# Fitting a nanobody to the RsbRD N-terminal domain

The binder covers a largely helical surface of the RsbT co-antagonist protein RsbRD N-terminal domain-containing protein from Chloroflexota, where exposed phenylalanines lie among polar and charged side chains. All structures and binding effects described here are computed predictions, not measurements.

Target sequence: MCEHHAEKIAEQWYQAVSTNPRTPSYHSIPKETCLFQAAFLYKNLRSAYFSDNSFQQVRQLLDQLQYIEGLYAKGVPLPEAIYALVLMRRHIWLYSEFQVLCNTALDLQQEIESVNRTLLLFDYATYILAQKYHEMAG

Starting nanobody: QVQLVESGGGLVQAEGSLRLSCLVSGDDFDKYIKGWYRQAPGKQREFVARIYSAGVTNYADSVRGRFTISKDNSKKTLYLQMGSLQPEDTAVYYCRLEGKYDYWGQGTQVTVSS

Predicted structure:
Amino acid sequence: MCEHHAEKIAEQWYQAVSTNPRTPSYHSIPKETCLFQAAFLYKNLRSAYFSDNSFQQVRQLLDQLQYIEGLYAKGVPLPEAIYALVLMRRHIWLYSEFQVLCNTALDLQQEIESVNRTLLLFDYATYILAQKYHEMAG
Amino acid sequence: QVQLVESGGGLVQAEGSLRLSCLVSGDDFDKYIKGWYRQAPGKQREFVARIYSAGVTNYADSVRGRFTISKDNSKKTLYLQMGSLQPEDTAVYYCRLEGKYDYWGQGTQVTVSS
């Protein structure tokens, strides 16, 4: 995911979480914080995608931003934090569908596979999120 | 309990430099997300810079390239090196720790004269 696309996807994601009734805690989080963190995550997913140990790379990426600790400190409930990650995953797909519709590229199968592999990384992020929330609660 | 004390503010000429310090007392300095915010008269407090425990940094567009955030974990001190200061940078500057708890300092005044 190149830096240019990551920022555009992060902006679309932010518009969703800042208005979505299932993520009310995000309505009061400063836009700059949300956009930086989302863009950082989107931008760096590619290195995790190609890693020998993509799960550990996703963990390290989240740790670099203290992403989960920051959400927990702001009092974001686990269901909202999970839903925000689901939206991040969804907006990768929505952005890719828009690019396909605007481009008549014959290489659609490779684009779909790339998106599917990237979505797996968000499954890892969701697991790590739940694990860390459990650890911090107890 | 965590307490934050800012220092290093003052009056400086345009194009000058200033270094702010934030001394943190209490546990877990290393674990907090560390940041600087500022509030000009009549305006809302705004983000300036942030540093994560792993050393990743983020800057507001208005200060990118002019300000540098840094930390010294052994001294439990957060720094903001401000260069190429302009009158628009005049504000009260606050340090902040975000983690399990959210802590703010009392602020230090920075005034940039033309």
């Amino acid at each position: 995911m190149c830096e240019h696309h990551a920022e555009k996807i992060a902006e679309q994601w932010y518009q969703a979480v800042s208005t979505n009734p299932r993520t009310p805690s995000y309505h009061s989080i400063p836009k700059e914080t949300c956009l930086f963190q989302a863009a950082f995550l989107y931008k760096n997913l590619r290195s995790a995608y190609f890693s020998d140990n993509s799960f550990q790379q996703v963990r390290q990426l989240l740790d670099q931003l203290q992403y989960i600790e920051g959400l927990y400190a702001k009092g974001v409930p686990l269901p909202e934090a999970i839903y925000a990650l689901v939206l991040m995953r969804r907006h990768i797909w929505l952005y890719s569908e828009f690019q396909v519709l605007c481009n008549t590229a014959l290489d659609l199968q490779q684009e779909i596979e790339s998106v599917n592999r990237t979505l797996l990384l968000f499954d890892y992020a969701t697991y790590i999120l739940a694990q860390k929330y459990h650890e911090m609660a107890g | 309990q965590v307490q934050l004390v800012e220092s290093g503010g003052g009056l400086v000429q345009a194009e000058g430099s200033l270094r702010l310090s934030c001394l943190v007392s209490g546990d877990d300095f290393d674990k907090y997300i560390k940041g600087w915010y500022r509030q000009a008269p009549g305006k809302q407090r705004e983000f300036v810079a942030r540093i994560y425990s792993a050393g990743v940094t983020n800057y507001a567009d208005s200060v990118r390239g002019r300000f540098t955030i840094s930390k010294d974990n052994s001294k439990k001190t957060l720094y903001l090196q401000m260069g190429s200061l302009q009158p628009e940078d005049t504000a009260v500057y606050y340090c902040r720790l975000e983690g399990k708890y959210d802590y703010w300092g009392q602020g230090t005044q920075v005034t940039v004269s033309s």

Residues are numbered sequentially along each chain, without antibody numbering conventions. Every swap is in the binder, and each variant is built on and compared with the running best, initially the starting nanobody.

## 1. What does Tyr32Asn do?

Tyr32, in CDR1, only grazes the target's Gln66. Computed binding goes up, and this variant becomes the running best. The smaller Asn32 also just brushes Gln66, so the contacts do not explain the gain.

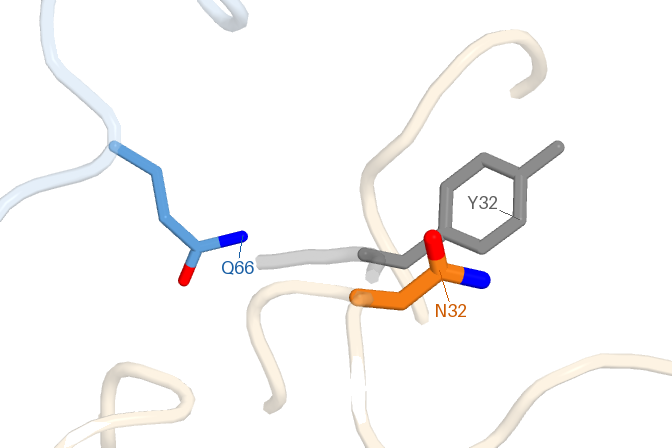
Tyr32Asn beside Gln66, with the old side chain gray, the new one orange and target residues blue. In every panel, a dashed line is a polar contact in that particular model; the text counts only contacts that most of the models share.

## 2. How does Gly99Trp fare?

Gly99, in CDR3, lightly touches the target's Ala73. With tryptophan, computed binding goes down, and no reliable pose emerges. The loop may need glycine's small size or backbone freedom.

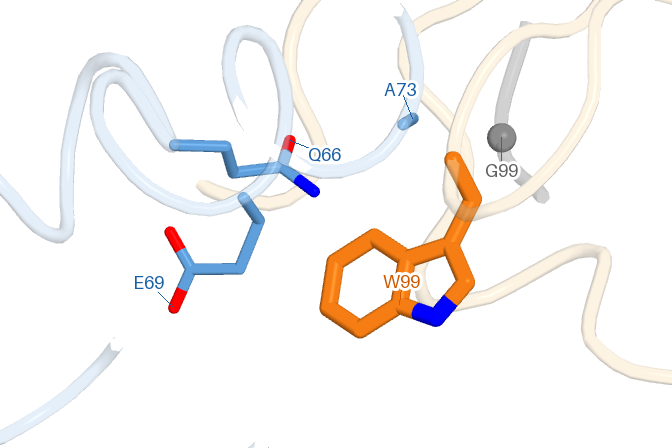
Gly99Trp with target Gln66, Glu69 and Ala73.

## 3. What happens with Val56Ile?

Val56, in CDR2, rests against the target's Phe36 and Phe40. The swap lowers computed binding and leaves the binder's placement uncertain. Isoleucine is only one carbon larger, so valine may already suit this aromatic patch closely.

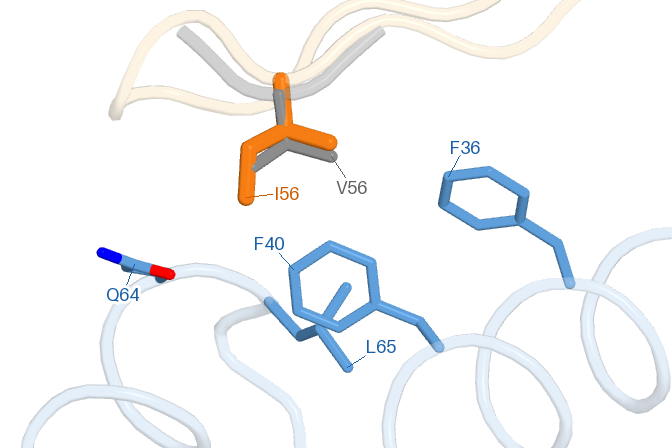
Val56Ile with target Phe36, Phe40, Gln64 and Leu65.

## 4. What about Val56Ile with Asn58Glu?

Both original CDR2 residues contact the target's Phe36, and Val56 also meets Phe40. Computed binding goes down sharply, with no dependable pose. The loss exceeds that of Val56Ile alone, perhaps because glutamate brings negative charge near an aromatic face and the target's Glu32.

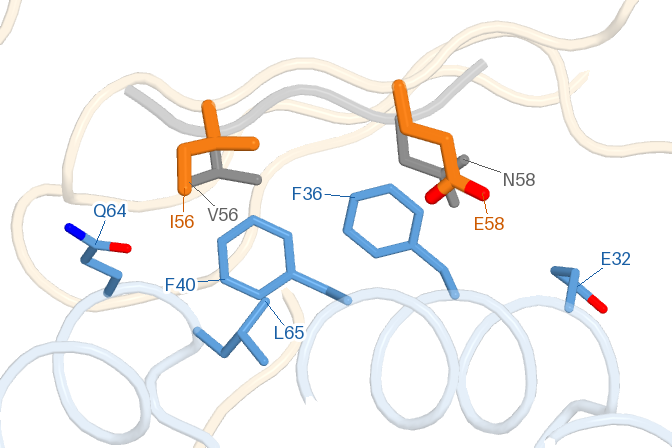
Val56Ile and Asn58Glu with target Glu32, Phe36, Phe40, Gln64 and Leu65.

## 5. What does Ile33Ser change?

Ile33, in CDR1, leans on the target's Gln66. Down goes computed binding, and the complex cannot be modelled confidently. Serine may be too short to replace that contact.

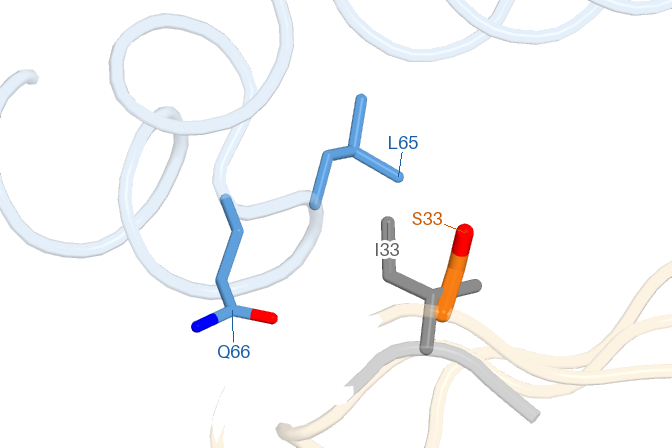
Ile33Ser with target Leu65 and Gln66.

## 6. How do Ile33Val and Tyr52Phe fare together?

Ile33 meets the target's Gln66, while Tyr52, in CDR2, lies against Phe36 and Leu65. The pair sends computed binding far down, without a trustworthy pose. One swap removes a carbon and the other a hydroxyl; either trimming could be responsible.

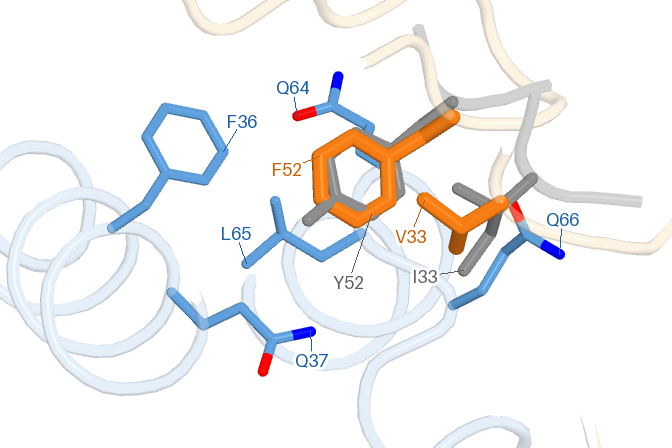
Ile33Val and Tyr52Phe with target Phe36, Gln37, Gln64, Leu65 and Gln66.

## 7. What follows from Ala54Met?

Ala54, in CDR2, sits against the target's Gln64. Computed binding goes up, making this the running best, with Asn32 retained. Met54 reaches both Asp63 and Gln64, and the binder's Val56 now contacts Gln64 too. The long, flexible side chain probably helps by covering more surface.

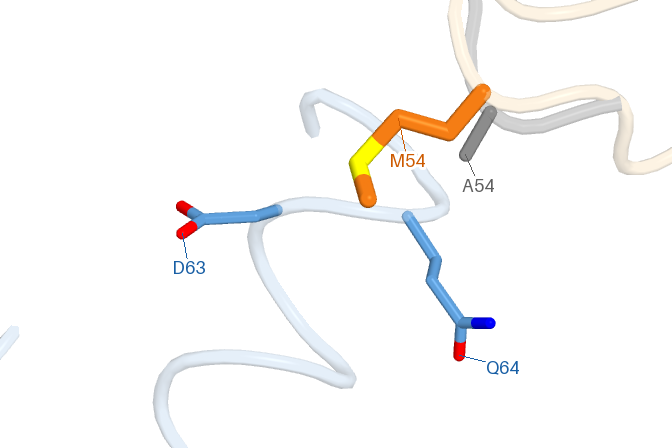
Ala54Met with target Asp63 and Gln64.

## 8. What do Asp30Ser and Gly99Trp do together?

Asp30, in CDR1, has no consistent target contact, and Gly99 skims the target's Ala73. Computed binding goes down. Ser30 makes no lasting contact either, while Trp99 lies against the target's Gln66 and Glu69. That added contact does not explain the loss, and neither swap is isolated here.

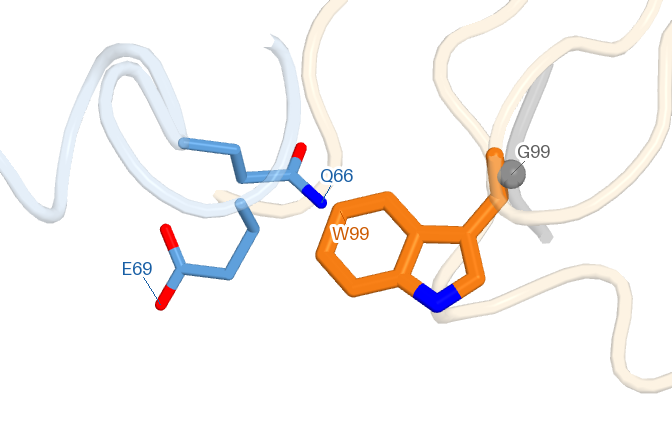
Gly99Trp with target Gln66 and Glu69.

## 9. How does Val56Ile combine with Gly99Trp?

Val56 now touches the target's Phe36, Phe40 and Gln64, while Gly99 grazes Ala73. There is a large drop in computed binding, and no clear pose. Each swap was unfavorable alone earlier, so their costs may add up.

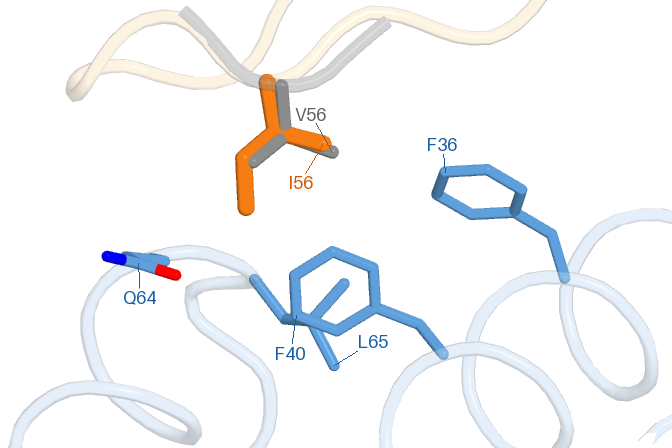
Val56Ile with target Phe36, Phe40, Gln64 and Leu65.

## 10. What is the effect of Thr57Tyr?

Thr57, in CDR2, makes only glancing contact with the target's Phe36. Computed binding goes down steeply, and the pose is uncertain. A bulky ring might disturb the neighboring binder residues Val56 and Asn58, though the contacts cannot show this.

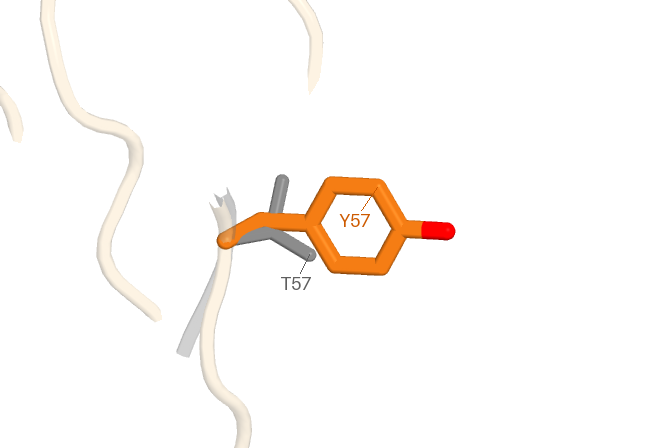
Thr57Tyr, with no target residue near enough to draw.

## 11. What comes of Ile33His with Arg50Asn?

Ile33 rests on the target's Gln66. Arg50, in CDR2, forms a salt bridge with the target's Glu32 and a hydrogen bond to its Thr33. Together the swaps send computed binding up, and both join Asn32 and Met54 in the running best.

The pose shifts. His33 nestles against the target's Thr33 and Gly70, and hydrogen-bonds to Lys74 and the backbone of Leu65 and Gln66. Asn50 keeps the bond to Thr33 without the salt bridge, while the binder's framework Tyr37 gains a hydrogen bond to Glu32.

The binder's Lys31 and Ser53 lose their hydrogen bonds to Gln66, but its Asp30 backbone gains one, and Lys31 now contacts the target's Glu69. Histidine can both donate and accept hydrogen bonds, which plausibly suits this polar site, although the gain belongs to the pair.

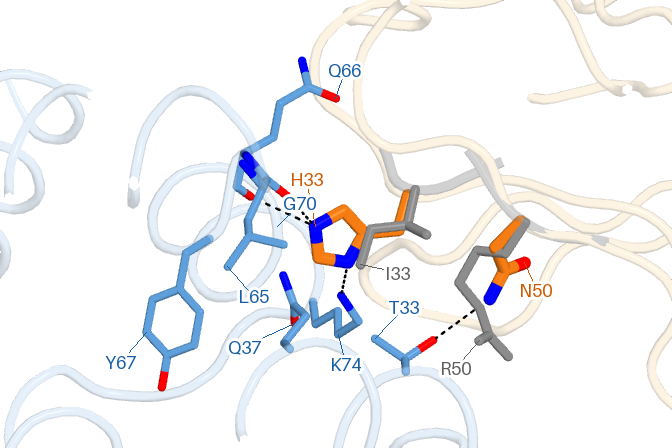
Ile33His and Arg50Asn, the old binder overlaid on the new pose, with target Thr33, Gln37, Leu65, Gln66, Tyr67, Gly70 and Lys74.

## 12. What about Met54Ala with Gly99Trp?

In the shifted pose, Met54 has no persistent contact, and Gly99 brushes the target's Ala73 and Lys74. Computed binding goes down a long way. Ala54 touches the target's Gln64, and Trp99 covers Gln66, Glu69, Gly70 and Ala73. Despite some gains elsewhere, the binder's Asp30 and His33 lose hydrogen bonds to Gln66, and Lys31 leaves Glu69. Tryptophan may be displacing CDR1.

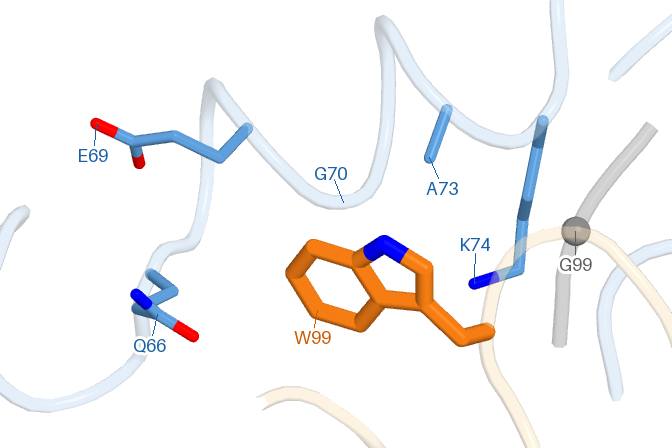
Gly99Trp with target Gln66, Glu69, Gly70, Ala73 and Lys74.

## 13. How do Val56Ile and Gly99Trp fare in this pose?

Val56 contacts the target's Phe36, Phe40 and Gln64; Gly99 skims Ala73 and Lys74. The result is much lower computed binding. Ile56 keeps valine's partners, while Trp99 covers the same patch as before and its backbone hydrogen-bonds to Lys74. The Asp30 and Lys31 contacts vanish again, along with His33's bond to the target's Leu65, suggesting another costly disturbance of CDR1.

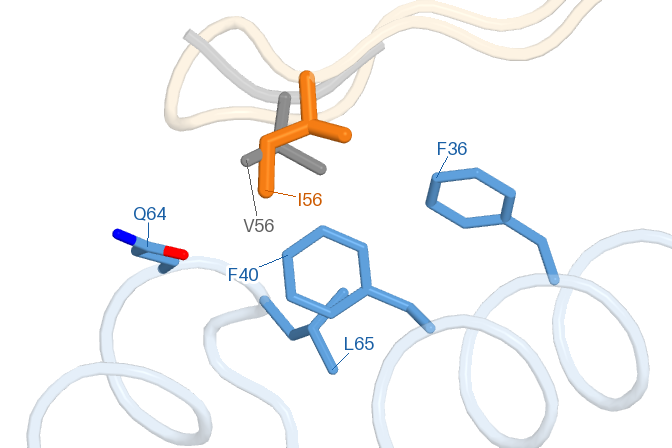
Val56Ile with target Phe36, Phe40, Gln64 and Leu65.

## 14. What does Asn50Arg do?

Asn50 hydrogen-bonds to the target's Thr33. Restoring arginine takes computed binding sharply down and yields no convincing pose. Arginine was accommodated alongside Ile33, so its length may be a problem specifically in the His33 arrangement.

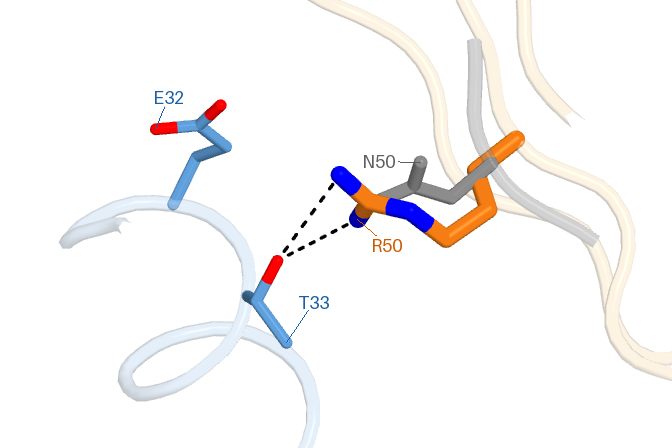
Asn50Arg with target Glu32 and Thr33.

## 15. What if Asn50Arg accompanies Gly99Trp?

Asn50 bonds to the target's Thr33, and Gly99 lightly touches Ala73 and Lys74. Again computed binding goes far down, with the placement unresolved. Arginine alone caused a large loss, and tryptophan offers no apparent rescue.

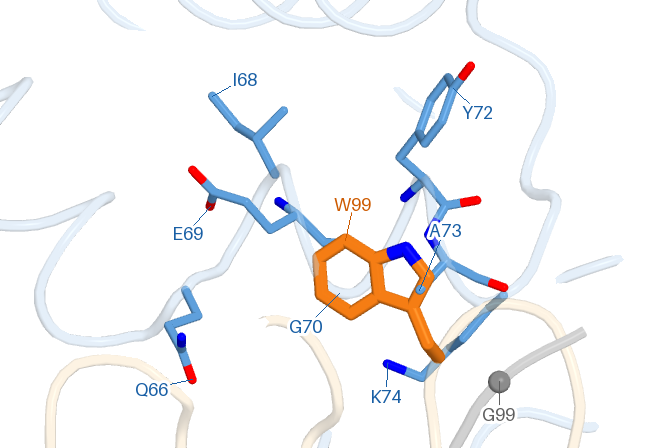
Gly99Trp, overlaid on the earlier design's pose, with target Gln66, Ile68, Glu69, Gly70, Tyr72, Ala73 and Lys74.

## 16. What does Gly99Trp do alone in this pose?

Gly99 sits just within reach of the target's Ala73 and Lys74. Computed binding goes down heavily. Trp99 spreads over Gln66, Glu69, Gly70 and Ala73, and CDR2 gains contacts. However, the binder's Asp30 loses Gln66, Lys31 loses Glu69, and His33 loses its bond to Leu65. Tryptophan alone therefore suffices to disrupt these CDR1 contacts, which probably outweigh the added surface.

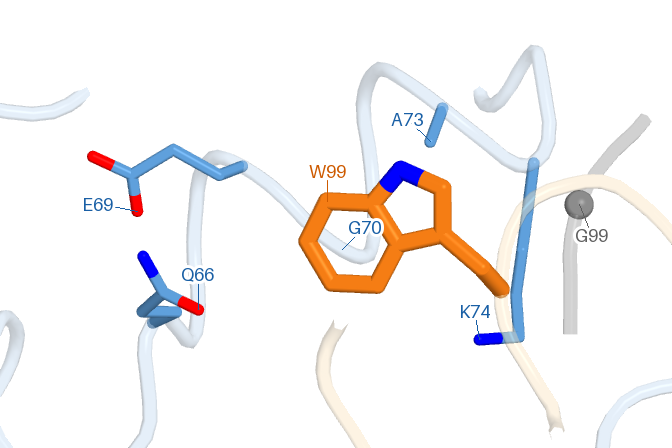
Gly99Trp with target Gln66, Glu69, Gly70, Ala73 and Lys74.

## What this target wants

The best design overall is variant 11, carrying Tyr32Asn, Ile33His, Arg50Asn and Ala54Met. Its predicted binding is far better than the start's, and its modelled interface is moderately confident.

Final nanobody: QVQLVESGGGLVQAEGSLRLSCLVSGDDFDKNHKGWYRQAPGKQREFVANIYSMGVTNYADSVRGRFTISKDNSKKTLYLQMGSLQPEDTAVYYCRLEGKYDYWGQGTQVTVSS

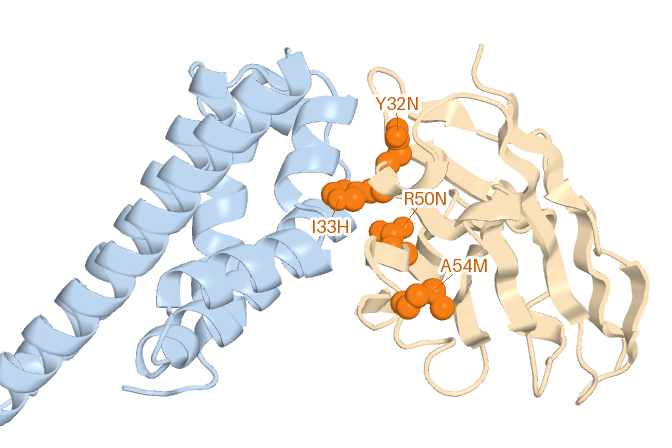
The final complex, target pale blue and binder pale orange, with side chains changed from the start as orange spheres.

The predictions favor a compact polar pair in the binder: His33, bonding to the target's Lys74 and Leu65–Gln66 backbone, and Asn50, bonding to its Thr33. Around the target's Phe36, they favor keeping aromatic Tyr52, small hydrophobic Val56 and neutral Asn58, along with Thr57. Asn32 and Met54 each improved computed binding when introduced, though the final contacts explain neither.

The binder's Glu98 supplies a salt bridge to the target's Lys74, and its aromatic Tyr37 and Phe47 meet Glu32, but these positions were never varied.

The predictions disfavor tryptophan in place of the binder's Gly99, isoleucine at 56, tyrosine at 57, serine at 33, and arginine at 50 alongside His33. The pairs Val56Ile with Asn58Glu and Ile33Val with Tyr52Phe also fare poorly. On this surface, the predictions favor preserving the polar network around CDR1 over adding bulk beside it.